# Antibody Fv designs against the Fe-S cluster assembly protein HesB

Target, HesB: MLTLTENASTIVKTLVDQTEVGDDAGLRFSQEDPSAGALTVTTAEQPVPGDAVVESDGAKVFLDETAAVALGDQVLDANVDQSGAVQFSIIPSAAPTA

Starting Fv: VH: QVQLQQSGAELVKPGASVKLSCKASGYTGPTNLLYWVKQRPGQGLEWIGEINVYTGKTNFNEKFKSKATLTVDKSSSTAYMQLSSLTSEDSAVYYCTRGLFFLYWGQGTLVTVSA VL: DIQMTQSPASLSVSVGETVTITCRASENIKRFLAWYQQKQGKSPQLLVYAASSLMDGVPSRFSGSGSGTQYSLKINSLQSEDFGSYYCQHLYSRPLTFGGGTKLEIK

Predicted complex (target, then binder):
Amino acid sequence: MLTLTENASTIVKTLVDQTEVGDDAGLRFSQEDPSAGALTVTTAEQPVPGDAVVESDGAKVFLDETAAVALGDQVLDANVDQSGAVQFSIIPSAAPTA
Amino acid sequence: QVQLQQSGAELVKPGASVKLSCKASGYTGPTNLLYWVKQRPGQGLEWIGEINVYTGKTNFNEKFKSKATLTVDKSSSTAYMQLSSLTSEDSAVYYCTRGLFFLYWGQGTLVTVSA
Amino acid sequence: DIQMTQSPASLSVSVGETVTITCRASENIKRFLAWYQQKQGKSPQLLVYAASSLMDGVPSRFSGSGSGTQYSLKINSLQSEDFGSYYCQHLYSRPLTFGGGTKLEIK
């Protein structure tokens, strides 16, 4: 099961909260084209049926089947760059950076 | 580059209303909320409230709920805050701010309420 | 409402000294905390988000720390450009309240 660093939990919850999509809202990771190798990230009001759901400190992350396999038991980290954009990163099962 | 351009200083009489503007340019970030913050001279920051610039929905600090009205004009990318029934307690600099963790700030608008 | 108690309210220090500013939240805010710097006559600027993450371009002499209800901003080897006011803010729940501020003055 994917886990989130504390930094990622804070950023995801703040991001979803500031979109005002609802109390069940989360950040959804999906991979429509596995050959592309990239994950699509969107805000979602609720998980799609069949999504894996990860909760951490009020942050909700939804993973479609392909994304759940691709991310596995890794750790999601995040930061905010100078443009104000969120940058997500995946690290092996190691201590979260803070 | 993101800029939040606020309207100019206001000198107003007690009991009047004033409407402040905040025009956004260059924002491409993921969040929809624009916030307003009050700072009285020589004092700290107070969160007034927020508006979703896409939907127009608002949330307020209860202290300001009857004082401030927030609106947005999407066609001009301009948010507005109207302050009503002005008293000397309303004399302050008012900031608009946007972005995750209040990343971007306008330059502030000084409102002076004087008889 | 969550109250943010920031201390000290003011501090007079010399260039080169190390300063610690603290914020205490009345409830657990789970690291939903930011720090801002405001120089005289300017708008606040974000320094630290998520309690400990520095914004790009912020000098490494700044560091944020803390969890639960207790948070700190530390400035090592103060420079002349670091004088001004500092504010914490929680982003855990509405209202998104600020600490009372810390005015950092040159001695």

The site comprised the target helix from Glu6 to Thr19, the loop just after it, and the stretch around Val80 to Gly84. Binder residues are marked HC (heavy chain) or LC (light chain) and numbered sequentially along each chain; unmarked residues belong to the target. Every structure and effect here was predicted, with no binding measurements involved. Each step mutated the parent, meaning the best design up to that point.

## CDR-H1 and the end of the helix

Step 1 was HC T31I + HC N32R. HC Thr31 had rested on Gln18, and HC Asn32 had shared a backbone hydrogen bond with it. Swapping in the pair was predicted to make a much stronger binder, which became the parent. The isoleucine covered Leu15 as well as Gln18, while the arginine kept the backbone bond and lay against Thr19 and Val21. Wider coverage of the helix end probably helped, though neither mutation was tried alone.

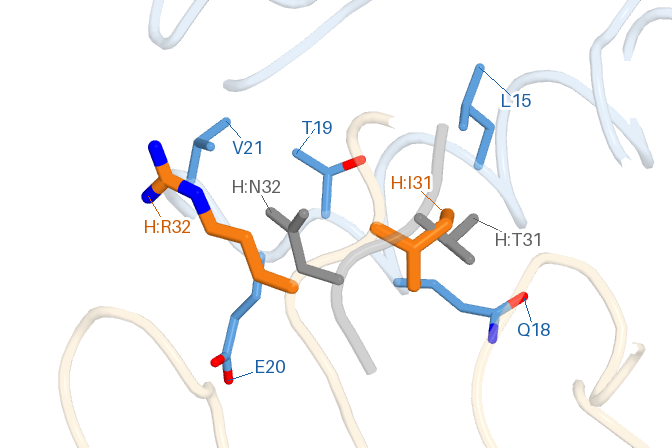
HC T31I + HC N32R beside Leu15, Gln18, Thr19 and Val21, with old side chains gray, new ones orange and target residues blue. Here and below, any dashes link polar atoms that lie close in one sampled model; a bond that most other predictions lack is treated as absent in the text.

Step 2 was HC L33Y + LC A50H. HC Leu33 had bonded to Gln18 backbone to backbone and touched Gln18 and Glu20; LC Ala50 had sat against Thr10. Against the parent, the result was predicted to be a far poorer binder. The complex could not be modelled with confidence, so crowding by either ring was only a guess.

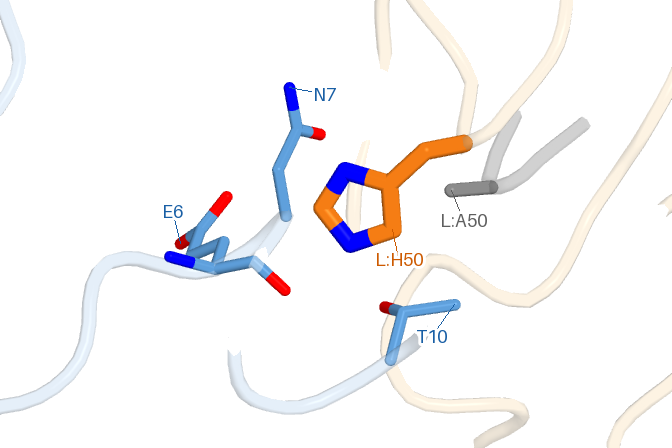
LC A50H near Glu6, Asn7 and Thr10.

Step 3 was HC I31Y + LC M55Y. HC Ile31 had covered Leu15 and Gln18, and LC Met55 had only grazed Val80 and Asp81. Under these mutations, computed affinity fell sharply. Both tyrosines found backbone hydrogen bonds, HC Tyr31 to Gly84 and LC Tyr55 to Asp81 and Gln82. However, HC Leu33 lost its backbone bond to Gln18 and HC Arg32 left Val21, suggesting that the added bulk displaced CDR-H1.

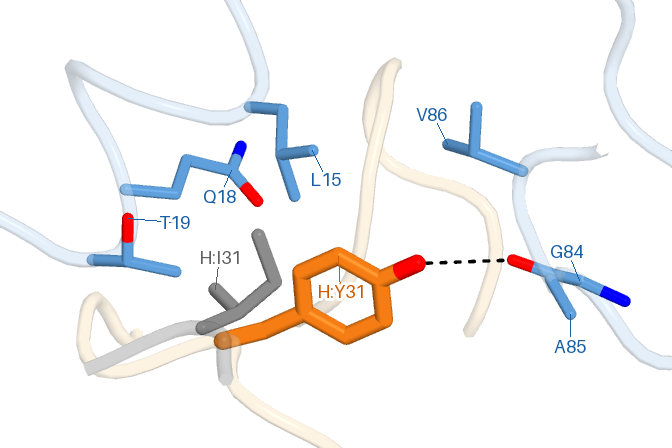
HC I31Y near Leu15, Gln18 and Gly84.

## CDR-H3 and the hydrophobic patch

Step 4 was HC R32N + HC L100I. HC Arg32 had lain along Thr19 and Val21, and HC Leu100 had bridged Thr14, Leu15 and Val80. When the pair was introduced, predicted binding weakened. The restored asparagine hydrogen-bonded to the Thr19 backbone but missed Val21, and the isoleucine, branching nearer its backbone, missed Thr14. Either loss could have been responsible.

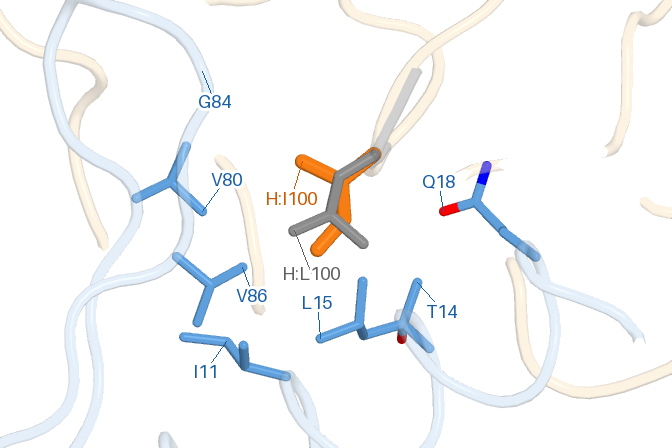
HC L100I among Thr14, Leu15 and Val80.

Step 5 was HC I31T + HC L100K, changing two residues that both leaned on Leu15. Swapping them in was expected to leave a far weaker binder. No reliable binding arrangement emerged. Threonine had been compatible with the starting complex, so a lysine charge in the nonpolar patch was the likelier cause, although it was not isolated.

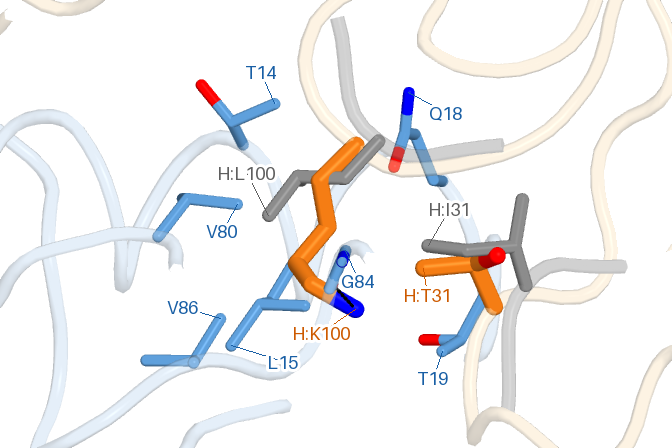
HC I31T + HC L100K around Thr14, Leu15, Gln18 and Val80.

Step 6 was HC F101L. The phenylalanine had covered Ile11 and Thr14, with its backbone bonded to Gln18. Against the parent, the mutant was predicted to be a poorer binder. Leucine kept Thr14 and the backbone bond but not Ile11, so the ring's reach probably mattered. Elsewhere, LC Arg94 switched its salt bridge from Asp17 to Glu20.

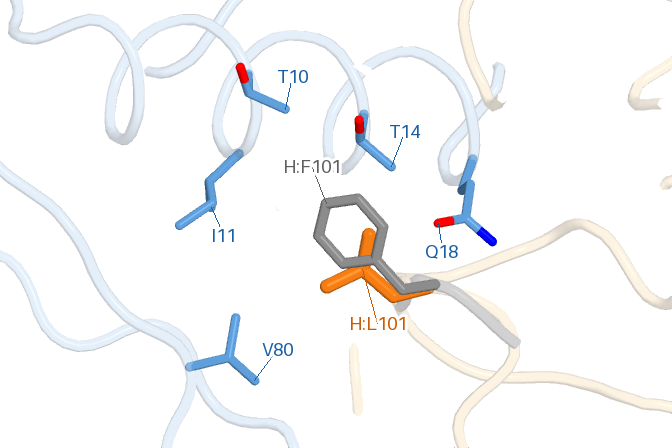
HC F101L facing Ile11, Thr14 and Gln18.

## The light-chain rim

Step 7 was LC R31G + LC R94L. The arginines had formed salt bridges with Glu6 and Asp17, respectively. Under the double mutation, modelled affinity moved downward. The glycine merely brushed Thr10 and the leucine found no lasting partner. Removing positive charge opposite an acidic surface plausibly explained the drop, though each arginine's share was unknown.

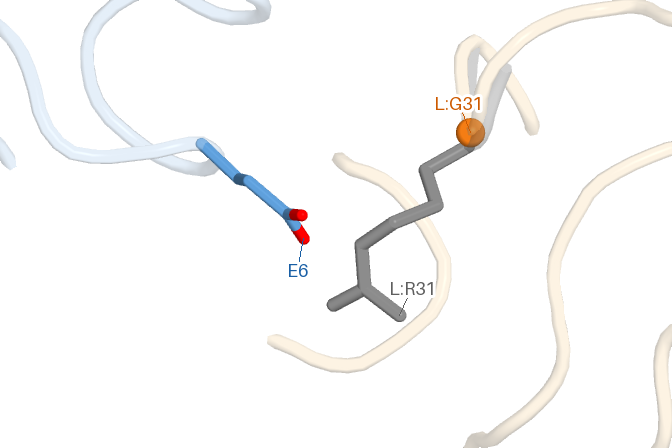
LC R31G opposite Glu6.

Step 8 was LC D56Q, at a residue that had rested against Gln82. When it was introduced, predicted binding was essentially unchanged, and the parent stayed. Glutamine touched Asp81 as well as Gln82, but contact at this edge apparently added little.

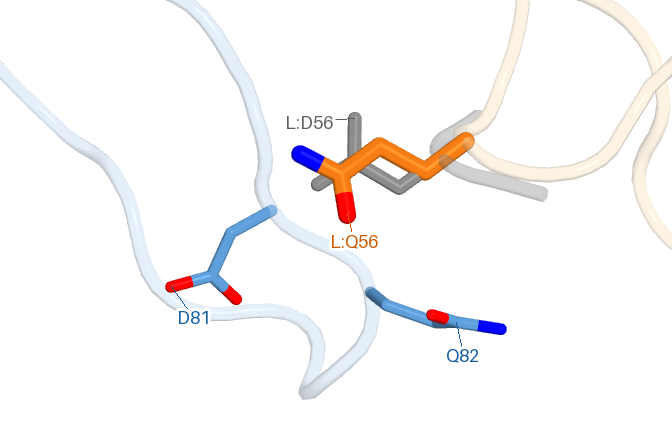
LC D56Q beside Asp81 and Gln82.

Step 9 was LC S53M. The serine had hydrogen-bonded to Asn7. Swapping in methionine was predicted to give a stronger binder, and the mutation was carried forward. The longer side chain lay against both Asn7 and Asn79. Its packing was probably worth more than a small polar bond that water could replace.

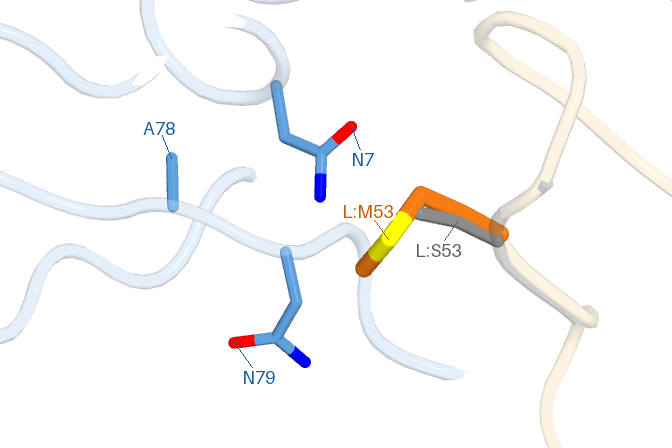
LC S53M with Asn7, Ala78 and Asn79.

## The heavy-chain loops, from Glu20 to Gly84

Step 10 was HC N52Y + LC S52M. HC Asn52 had hydrogen-bonded to Glu20, while LC Ser52 had scarcely reached Asn7. Against the parent, this design was predicted to be a much poorer binder. The methionine remained marginal, and the tyrosine bonded to the Asp17 backbone and pressed on Thr19 and Glu20. HC Arg32 and HC Leu33 traded their backbone-to-backbone bonds with Gln18 for other bonds to it, suggesting that the ring had disturbed CDR-H1.

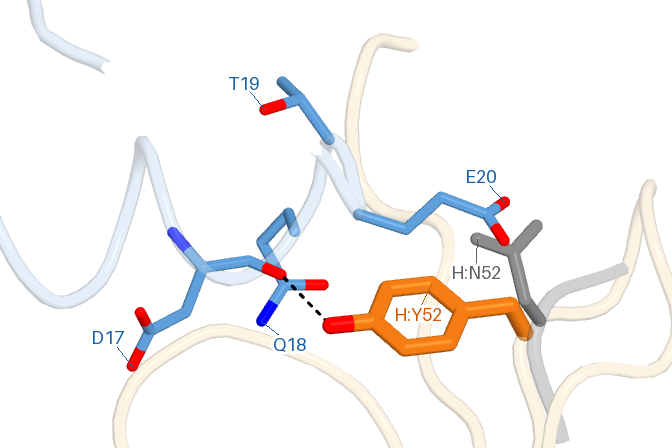
HC N52Y near Asp17, Gln18, Thr19 and Glu20.

Step 11 was HC Y35W. The tyrosine had both touched Gln18 and hydrogen-bonded to it. Under this mutation, computed affinity hardly moved, and the parent was retained. Tryptophan kept the packing without the bond, and the HC Gly99 backbone also let go of Gln18. The larger ring may have compensated, but the contacts did not show how.

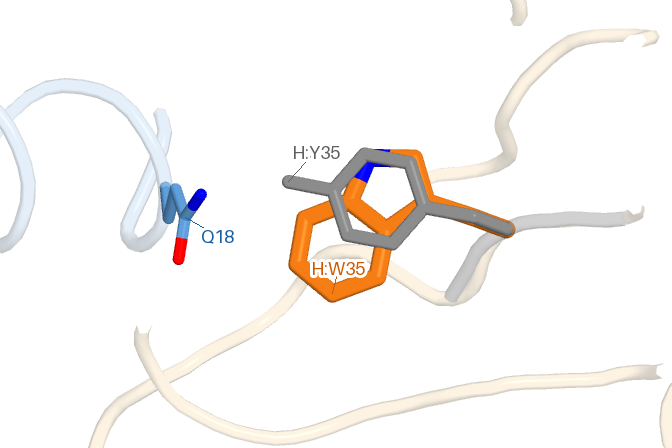
HC Y35W next to Gln18.

Step 12 was HC L103G. The leucine had only skimmed Gln82, Ser83 and Gly84. When glycine was introduced, predicted binding was greatly weakened. Besides losing that slight contact, CDR-H3 slipped elsewhere: HC Gly99 from Gln18, HC Leu100 from Val80 and HC Phe101 from Ile11. The leucine probably supported the loop's shape, which flexible glycine could not do.

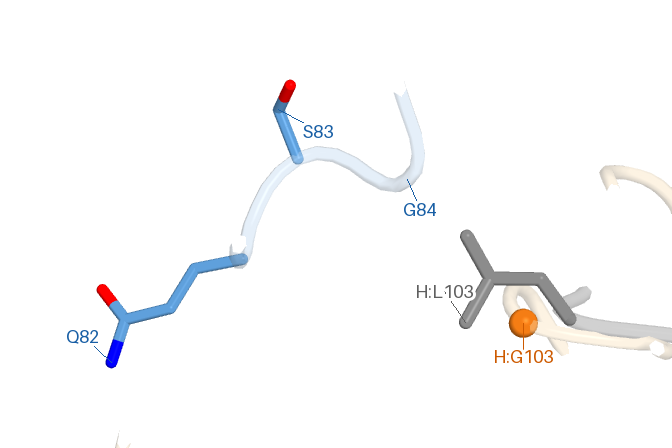
HC L103G near Gln82, Ser83 and Gly84.

Step 13 was HC L33N + HC Y54R. HC Leu33 had contacted Gln18 and Glu20, whereas HC Tyr54 had no stable target partner. Swapping in both was predicted to yield a stronger binder, which became the parent. The asparagine kept the Gln18 backbone bond and added one to the Asp17 backbone; the arginine formed salt bridges with Glu20 and Glu45. Glu20 lost its bonds to HC Asn52 and HC Lys57 but no longer sat near the like charge of HC Glu50. Better polar matching likely helped, with the credit undivided between the mutations.

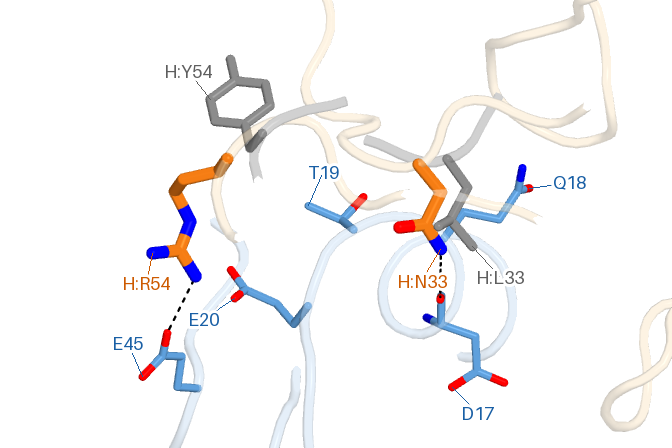
HC L33N + HC Y54R with Asp17, Gln18, Glu20 and Glu45.

## Light-chain aromatics and the edge of CDR-H1

Step 14 was HC L103G + LC F32Y. HC Leu103 had again been at the fringe of Gln82 to Gly84, and LC Phe32 had lain on Thr10 and Lys13. Against the parent, the combination was predicted to be a poorer binder. The tyrosine kept those contacts and bonded to the Asp57 backbone, but HC Leu100 again left Val80. Given step 12, the glycine was the probable cause; the tyrosine's own effect remained unclear.

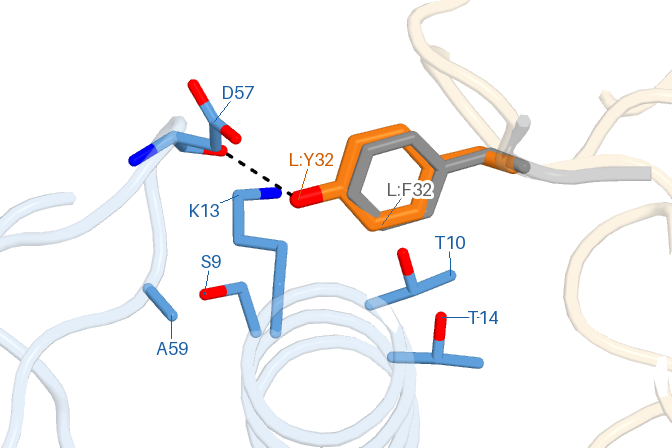
LC F32Y near Thr10, Lys13 and Asp57.

Step 15 was LC Y49A. This framework tyrosine had packed against Ile11 and Val80 and bonded to the Val80 backbone. Under the mutation, modelled affinity declined. Alanine made no lasting contact, and HC Phe101 lost Ile11. LC Met53 picked up Ile11, Asn79 and Val80, but apparently could not replace a ring offering both packing and a hydroxyl.

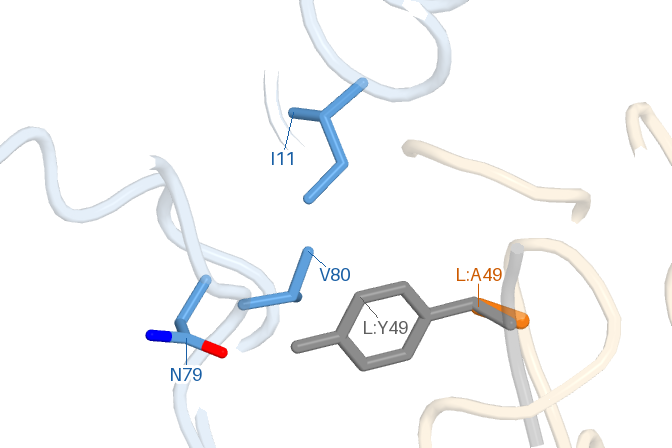
LC Y49A facing Ile11, Asn79 and Val80.

Step 16 was LC F32V + LC R94H. LC Phe32 had covered Thr10 and Lys13, and LC Arg94 by then bonded to the Asp17 backbone. When the pair was introduced, predicted binding stayed about level, so it was not adopted. Valine kept both contacts, while histidine made no steady ones. New contacts from LC Tyr92 to Lys13 and LC Asp56 to Gln82 may have offset losses between HC Arg54 and Glu20 and between HC Phe101 and Ile11.

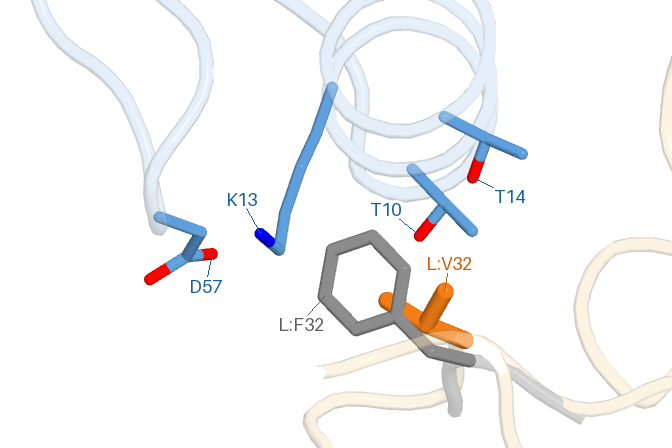
LC F32V beside Thr10 and Lys13.

Step 17 was HC P30R. The proline had touched Leu15, with its backbone bonded to Thr19. Swapping in arginine was predicted to leave an equally good binder, and the parent stood. The Thr19 bond survived, and a bond to the Val41 backbone replaced the Leu15 contact, apparently an even trade.

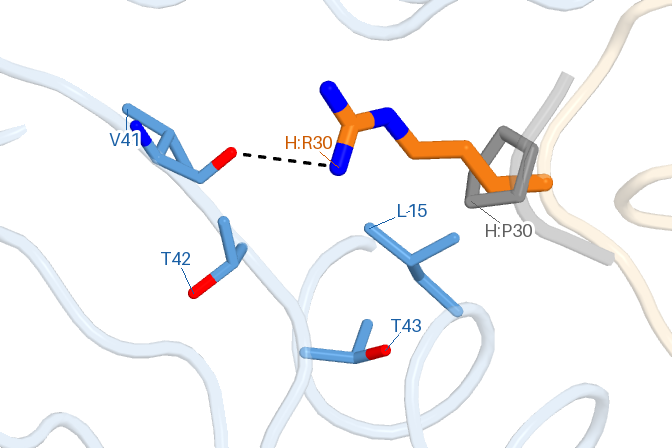
HC P30R near Leu15 and Val41.

## The whole interface

The best design came from step 13 and was predicted to bind far better than the start, with a confidently modelled interface. It carried HC T31I + HC N32R + HC L33N + HC Y54R + LC S53M.

Final Fv: VH: QVQLQQSGAELVKPGASVKLSCKASGYTGPIRNLYWVKQRPGQGLEWIGEINVRTGKTNFNEKFKSKATLTVDKSSSTAYMQLSSLTSEDSAVYYCTRGLFFLYWGQGTLVTVSA VL: DIQMTQSPASLSVSVGETVTITCRASENIKRFLAWYQQKQGKSPQLLVYAASMLMDGVPSRFSGSGSGTQYSLKINSLQSEDFGSYYCQHLYSRPLTFGGGTKLEIK

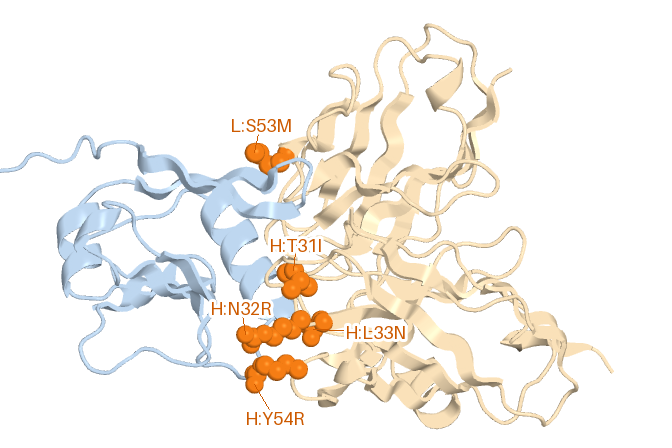
The final complex, with the target pale blue, the binder pale orange and side chains that differ from the start as orange spheres.

The predictions favored a nonpolar center over Ile11, Thr14, Leu15 and Val80, supplied by HC Ile31, HC Leu100, HC Phe101 and LC Tyr49, with HC Leu103 probably bracing CDR-H3. Gln18 was the polar hub, held by the backbones of HC Arg32, HC Asn33, HC Gly99 and HC Phe101 and by an aromatic at HC 35. At the rim, favored designs paired HC Arg54 with Glu20 and Glu45, paired LC Arg31 with Glu6, and placed LC Met53 against Asn7. HC 30 and LC 56 tolerated the alternatives tried, as did LC 32 and LC 94 when changed together.

The predictions disfavored smaller side chains at HC 101 or LC 49, glycine at HC 103, and removing both LC Arg31 and LC Arg94. Designs with tyrosine at HC 31, HC 33 or HC 52, or lysine at HC 100, also fared badly, although each carried a second mutation. New hydrogen bonds were best sought without disturbing the backbone grip on Gln18 or the packing in the center.